A minibinder against an M55 family metallopeptidase

The target, an M55 family metallopeptidase: MRLPDNSFAAMKIFISADMEGVAGITAVEQTDPVGQPEYARSCELMTAEVRAACEGATAGGATDILVNDSHWNMRNIIHEQLPPDVRLIRGSLKPLSMNQGVDASCAAAAFVGYHAPVGTADAILDHTYTGETLYDVRINGERCSEARVNAAVAGCFGVPVIFISGDQSACADARSFLPWVEAVEVKRAIGRYAASSMSPEQARKAIAAGMQRAVASVGAGRAKPFSFASPVTLELVFTSTAKADMASLLPEAERIDGRTLRYASPDFLTVFRAFRAMMTLGASVS

The starting minibinder, 65 residues long: SSRDESAEDIIDYVEDKLKKPKSKKKAQQYIEVLYFILDNFDDKEALDIAAKLIEEYKSKGNIKD

Predicted starting complex, target first:
């Protein structure tokens, strides 16, 4: 193992936290902040897994931890239950969305409570950003999870992703493009709405241990920033032709069939901004 | 999963493209998207931004081909 010349250098870890991949979560009603009795408990479960990830990161050598609440309304994490030195980005309408807070000062990023891409069998609540709007998401011909897109955003800042937790399908997806990743499977999906899960306590222990290993390994340099090969070609299949009608208003988007739009650029962040714009246009109608 | 969609995502894309549009026709297409926002969204902050960008475009009189 090679250590930096400066042994007291900052080790800033960015954590993007989602809810669907948390142990004990299997239903949309558990993740929906509006009018759902079980949602408050899901916030506690999510917060406890994030706390475990923070504790593991510190044990692995992290000097600074920044958490971004990346689920739905982005107001799920109970900040006072995180370690007191941890900063939390909370709230909506963030330019980098699930990656808000990542920049070149981060040594690495971690994805807690993530899930598999839209269209994945044997995966809890599979979707990519919005299941109501997007039926399929592909970049350079490959199905894309939020993890894959978010890793590429972090990669634009030179930040490798070193950890993921979720069900077996989210973990397998991450391993396919992040071969160094510590992937902690806290549950095994039986289908979209059912899983065999670790107890919450065992999931927290597994997350803390995996995060500790991941952060401790950063100095070895095995983890690399992820990027898509240029040119980057996005294809979005919308759930209805009306949604595709609205998304097609975006200049330079190409409609390749009734529900499918394509957008290409040599620059990934240009594609990412177009992606967000097309999702919003499509979401504006049924 | 993120439900962080807003008209500002559309505006961010259009604003970036309007800085150096590839043609007057492309600039007009981007302006048309801003008018769509004014007509179809009710997010006051986004509407104010869209209106400002339209006015800035009109006051400068052109976008180069």
């Amino acid at each position: 193992m090679r250590l930096p010349d400066n042994s007291f250098a900052a080790m800033k870890i960015f954590i993007s936290a989602d809810m669907e991949g948390v142990a004990g979560i299997t239903a949309v009603e558990q993740t929906d902040p509006v009018g759902q009795p079980e949602y408050a408990r899901s916030c506690e479960l999510m917060t406890a897994e994030v706390r475990a990830a923070c504790e593991g990161a510190t044990a692995g050598g992290a000097t600074d931890i920044l958490v971004n609440d990346s689920h739905w309304n982005m107001r799920n994490i109970i900040h006072e239950q995180l370690p007191p030195d941890v900063r939390l980005i909370r709230g909506s309408l963030k330019p980098l969305s699930m990656n808000q807070g990542v920049d070149a000062s981060c040594a690495a990023a971690a994805f807690v409570g993530y899930h598999a891409p839209v269209g994945t069998a044997d995966a809890i609540l599979d979707h990519t950003y919005t299941g109501e709007t997007l039926y399929d998401v592909r970049i350079n011909g490959e199905r894309c999870s939020e993890a894959r897109v978010n890793a590429a955003v972090a990669g634009c800042f030179g930040v490798p992703v070193i950890f993921i937790s979720g069900d077996q399908s989210a973990c397998a997806d991450a391993r396919s493009f992040l071969p160094w990743v510590e992937a902690v499977e806290v549950k095994r999906a039986i289908g979209r709405y059912a899983a065999s899960s670790m107890s919450p306590e065992q999931a927290r222990k597994a997350i803390a241990a995996g995060m500790q290993r991941a952060v401790a390994s950063v100095g070895a340099g095995r983890a690399k920033p992820f990027s898509f090969a240029s040119p980057v070609t996005l294809e979005l299949v919308f759930t209805s032709t009306a949604k595709a009608d609205m998304a097609s208003l975006l200049p330079e988007a190409e409609r390749i069939d009734g529900r499918t739009l394509r957008y290409a650029s040599p620059d990934f962040l240009t594609v990412f901004r177009a992606f967000r714009a097309m999702m919003t246009l499509g979401a504006s109608v049924s | 999963s993120s439900r962080d969609e807003s008209a500002e995502d559309i505006i961010d894309y259009v604003e970036d493209k309007l800085k150096k549009p590839k043609s007057k026709k492309k600039a007009q297409q981007y302006i048309e998207v801003l008018y769509f926002i004014l007509d179809n969204f009710d997010d006051k902050e986004a509407l104010d931004i869209a209106a400002k960008l339209i006015e800035e475009y009109k006051s400068k009189g052109n976008i180069k081909d």

The site has two parts. Target loops bearing Trp72, Leu93, His127 and Glu132 receive the binder's N-terminal tail. The binder's first two helices lie on a largely helical surface, where the target's nonpolar Leu249, Leu250, Pro251, Ala277 and Leu281 adjoin its charged Glu252, Arg273 and Arg276.

The structures and binding effects described here, however plausible, are computed predictions and not measurements. Each step is compared with the reference, the best design so far.

Step 1. Consider Arg3Tyr and Ser6Gln in the tail, with Asp9Glu in helix 1. Relative to the starting design, predicted affinity is lowered. Originally Arg3 forms a salt bridge with target Glu132, Asp9 forms another with target Arg276, and Ser6 only grazes the surface. The variant cannot be placed reliably, so its contacts are unknown and no single edit can be blamed. The starting design remains the reference.

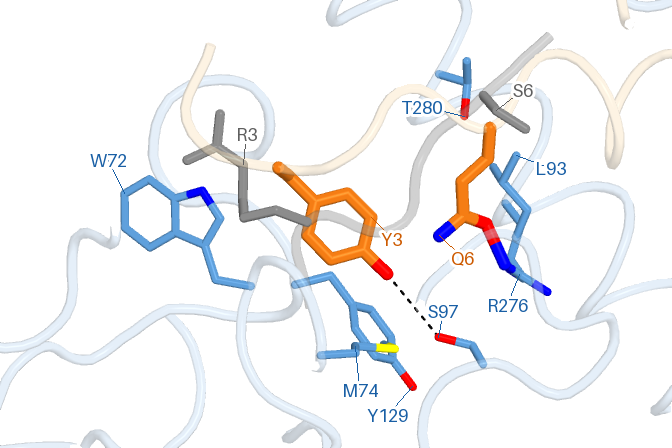
Arg3Tyr and Ser6Gln, with old side chains gray, new ones orange, and target residues including Trp72, Leu93 and Thr280 blue. Dashes in these pictures mark polar contacts in a single prediction; the text counts only contacts that most of the models share.

Step 2. The predicted effect of Val33Phe, in helix 2, is strongly favorable. Valine reaches only target Pro251, whereas phenylalanine also meets Leu249, Leu250 and Leu281. The larger ring probably covers a hydrophobic patch that valine leaves underfilled. Elsewhere, binder Ser1 gains a hydrogen bond to target His71 and binder Asp16 a salt bridge to target Arg273, while the binder's Phe36 and Phe41 lose touch with target Leu281 and Thr280, respectively. The edit is carried forward.

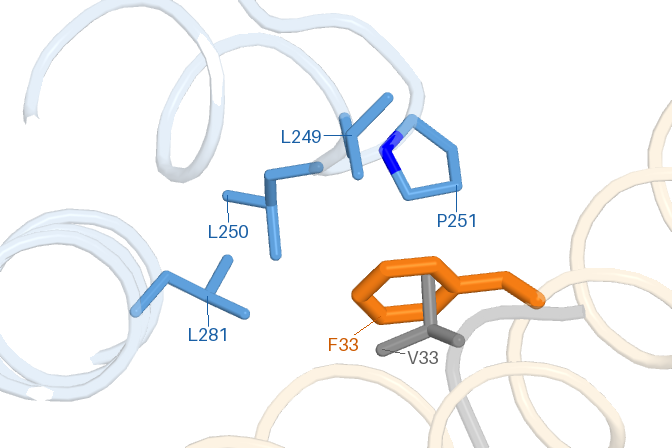
Val33Phe with target Leu249, Leu250, Pro251 and Leu281.

Step 3. For Ser6Ala, in the tail, the computed binding outlook is neutral. Serine rests against target Leu93 and makes a backbone hydrogen bond to target Thr280; alanine only brushes both. The bond from binder Ser1 to target His71 also disappears, suggesting that these contacts contribute little. The reference stands.

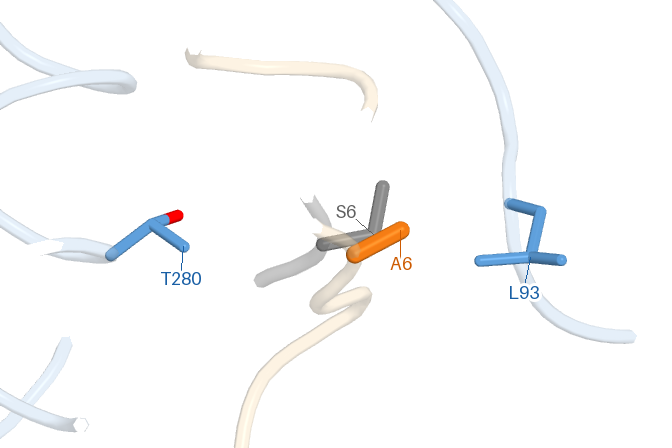
Ser6Ala with target Leu93 and Thr280.

Step 4. If Asp16His, in helix 1, is tested, it is predicted to come out ahead of the reference. Histidine gives up the salt bridge to target Arg273 but still lies against that residue, and it adds a hydrogen bond to target Thr270. Binder Asp12, one turn away, takes over the salt bridge. The gain may therefore come from adding a polar contact while the arginine stays paired. This variant becomes the reference.

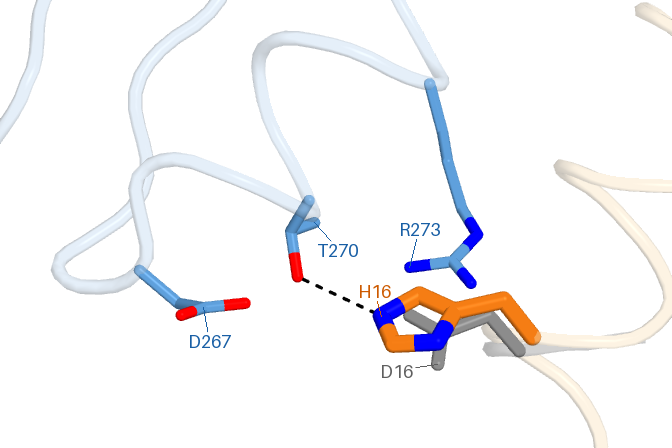
Asp16His with target Asp267, Thr270 and Arg273.

Step 5. Consider Ser2Arg, near the tip of the tail. Predicted affinity is neither appreciably raised nor lowered. Serine makes only glancing contacts, while arginine lies against target Trp72 and forms a backbone hydrogen bond with target Tyr129. Binder Ser1 and Ser6 also gain contacts, but binder Arg3 loses its packing against that tryptophan, so the changes may cancel. Ser2 is retained.

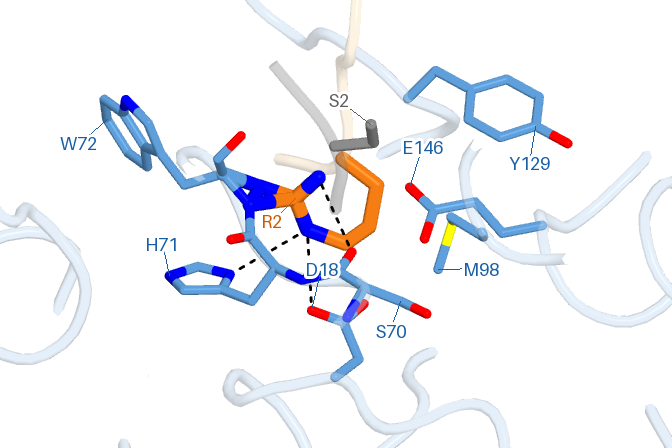
Ser2Arg with target residues including His71, Trp72 and Tyr129.

Step 6. The modelled effect of Gln29Glu, in helix 2, is neutral. Glutamine sits against target Pro251, which the similarly sized but charged glutamate scarcely reaches. That contact seems to matter little, and the reference is unchanged.

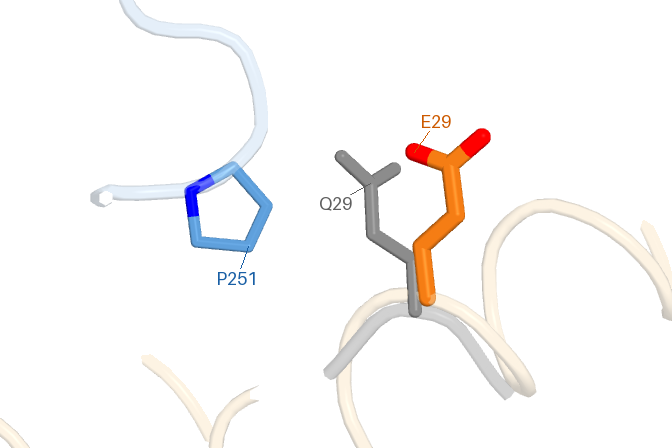
Gln29Glu with target Pro251.

Step 7. For Asp9Asn, in helix 1, the predicted outlook is little change in binding. The amide replaces the salt bridge to target Arg276 with a hydrogen bond and preserves the bond to target Thr280. Binder Lys26 also comes to touch target Glu252. Hydrogen bonding without a charge appears sufficient at position 9, but the edit is not adopted at this step.

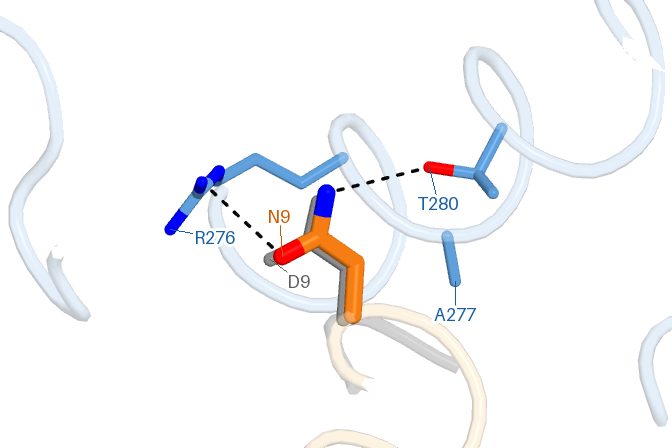
Asp9Asn with target Arg276, Ala277 and Thr280.

Step 8. If Asp4Glu in the tail, Ile10Trp in helix 1 and Phe33Met in helix 2 are tested together, they are expected to come out far behind the reference. Beforehand, Asp4 hydrogen-bonds to the backbone of target Leu93 and Lys94, Ile10 fits against target Ala277, Thr280 and Leu281, and Phe33 covers the hydrophobic patch. No dependable bound arrangement emerges for the variant. Glutamate may be too long, tryptophan too bulky or methionine too flexible, but their effects cannot be separated. All three are discarded.

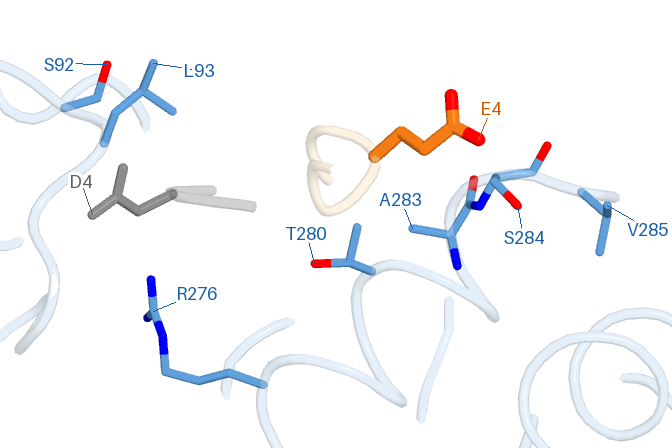
Asp4Glu, with the variant laid onto the earlier design's pose, and target residues including Ser92, Leu93 and Arg276.

Step 9. Consider Lys20Arg, in the loop after helix 1. Computed affinity stays about level with the reference. Neither side chain makes a lasting contact with the target, and both are positively charged, so the interface probably sees little difference. Lysine stays.

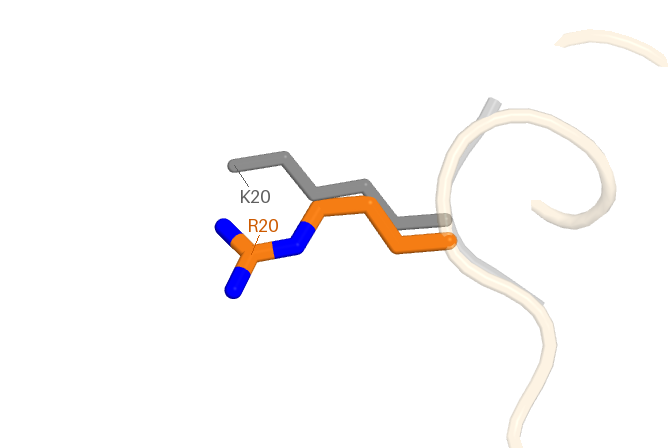
Lys20Arg, with no target residue close enough to be drawn.

Step 10. The predicted effect of Arg3His in the tail, with Ile10Val and His16Phe in helix 1, is detrimental. Position 3 loses its backbone hydrogen bond and packing with target Trp72 and its salt bridge to Glu132, and touches target Met279 instead. Val10 keeps isoleucine's partners with one carbon fewer. Phe16 remains against target Thr270 and Arg273 but lacks the hydrogen bond. Any of these changes could contribute, and none is kept.

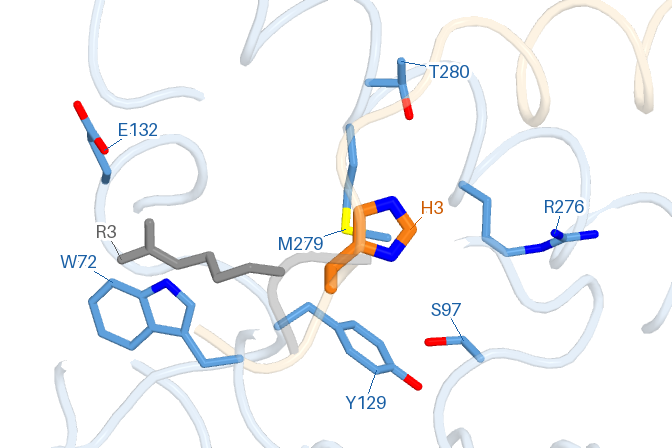
Arg3His with target residues including Trp72, Glu132 and Met279.

Step 11. For Glu5Leu in the tail, with Asp9Asn and Lys17Met in helix 1, the computed binding outlook is positive. Glu5 leans on target Thr280, whereas Leu5 only skims that area. Asn9 again hydrogen-bonds to target Arg276 and Thr280. Met17 gives up lysine's salt bridge to target Glu252 and makes only faint contacts. These contacts do not explain the gain. Since Asp9Asn alone is neutral, the benefit presumably involves one of the other edits or the combination. All three enter the reference.

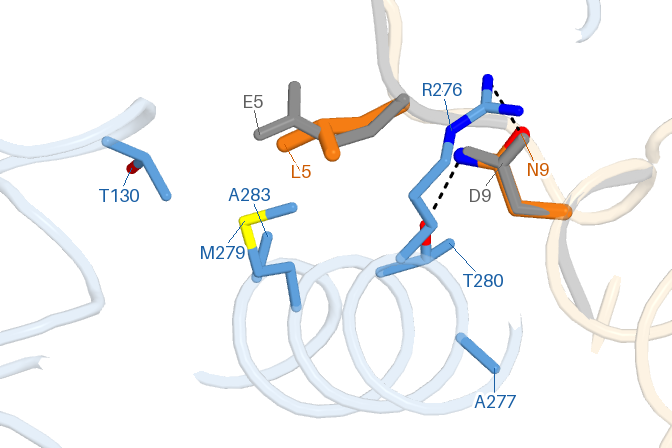
Asp9Asn and Glu5Leu with target residues including Arg276, Met279 and Thr280.

Step 12. If Ser2Leu, in the tail, is tested, it is predicted to come out level with the reference. Serine by now has a backbone hydrogen bond with target Tyr129, and leucine keeps it while adding packing against the same residue. As with arginine, a larger side chain here seems to offer no net benefit. The edit is set aside.

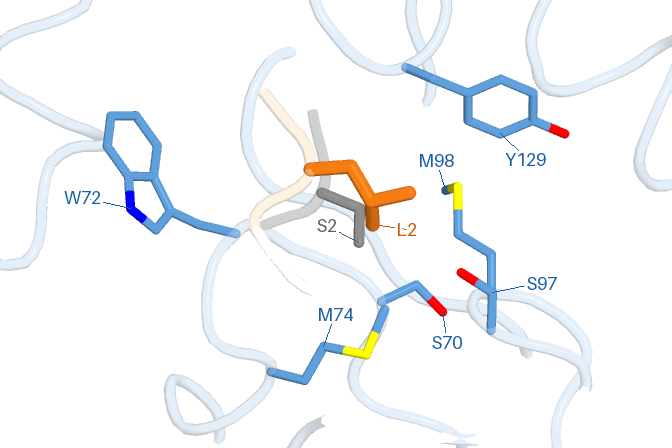
Ser2Leu with target residues including Trp72, Met98 and Tyr129.

Step 13. Consider Gln29Glu in helix 2, Asp43Tyr in the following loop and Leu47Gln in helix 3. Predicted affinity is lowered. Glu29 again draws back from target Pro251, Tyr43 reaches target Ser284 where aspartate has no stable partner, and position 47 has no persistent target contact in either form. Meanwhile binder Phe33 loses target Leu281. Gln29Glu alone is neutral in step 6, so the other edits may be responsible, perhaps by shifting how the helices sit. The reference is retained.

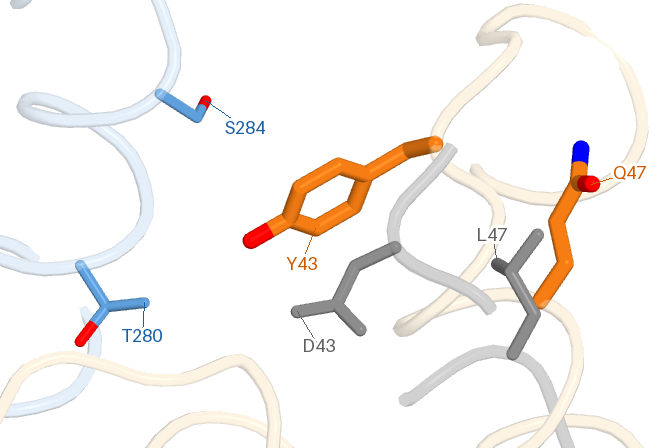
Asp43Tyr and Leu47Gln, with the old binder laid onto the new pose, and target Thr280 and Ser284.

Step 14. The modelled effect of Ile10Val alone, in helix 1, is detrimental. Both side chains touch target Ala277, Thr280 and Leu281, so no lost partner accounts for the result. The smaller valine probably fills the space less snugly, which may also contribute in step 10. Isoleucine is kept.

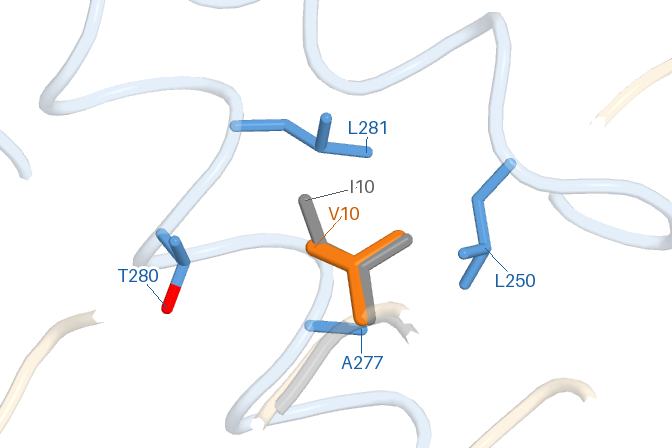
Ile10Val with target Leu250, Ala277, Thr280 and Leu281.

The best design overall is that of step 11. It carries Glu5Leu, Asp9Asn, Asp16His, Lys17Met and Val33Phe, has a confidently modelled interface, and is predicted to bind far better than the starting design.

Its sequence: SSRDLSAENIIDYVEHMLKKPKSKKKAQQYIEFLYFILDNFDDKEALDIAAKLIEEYKSKGNIKD

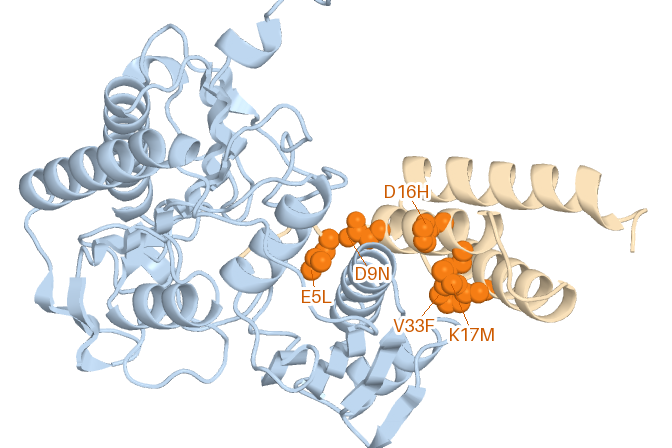
The whole final complex, with the target pale blue, the binder pale orange and the side chains that differ from the start as orange spheres.

For this target, the predictions chiefly favor well-fitted hydrophobic side chains: phenylalanine at binder position 33, over target Leu249, Leu250, Pro251 and Leu281, and isoleucine at position 10. The binder's Tyr13, Tyr30, Phe36 and Phe41 extend this surface, though no step tests them. Among polar contacts, they favor binder His16 against target Thr270, with binder Asp12 pairing with target Arg273, and accept either aspartate or asparagine at position 9. Binder Leu5 and Met17 are supported only as part of a combination.

In the modelled tail, Arg3 holds target Trp72 and Glu132, and Asp4 holds the target backbone at Leu93 and Lys94. Both seem worth preserving, as does binder Leu47, although each is replaced only alongside other edits. The single edits tried at binder positions 2, 6, 20 and 29 bring no predicted gain. What the predictions most clearly disfavor is a side chain as small as valine at position 10 or 33.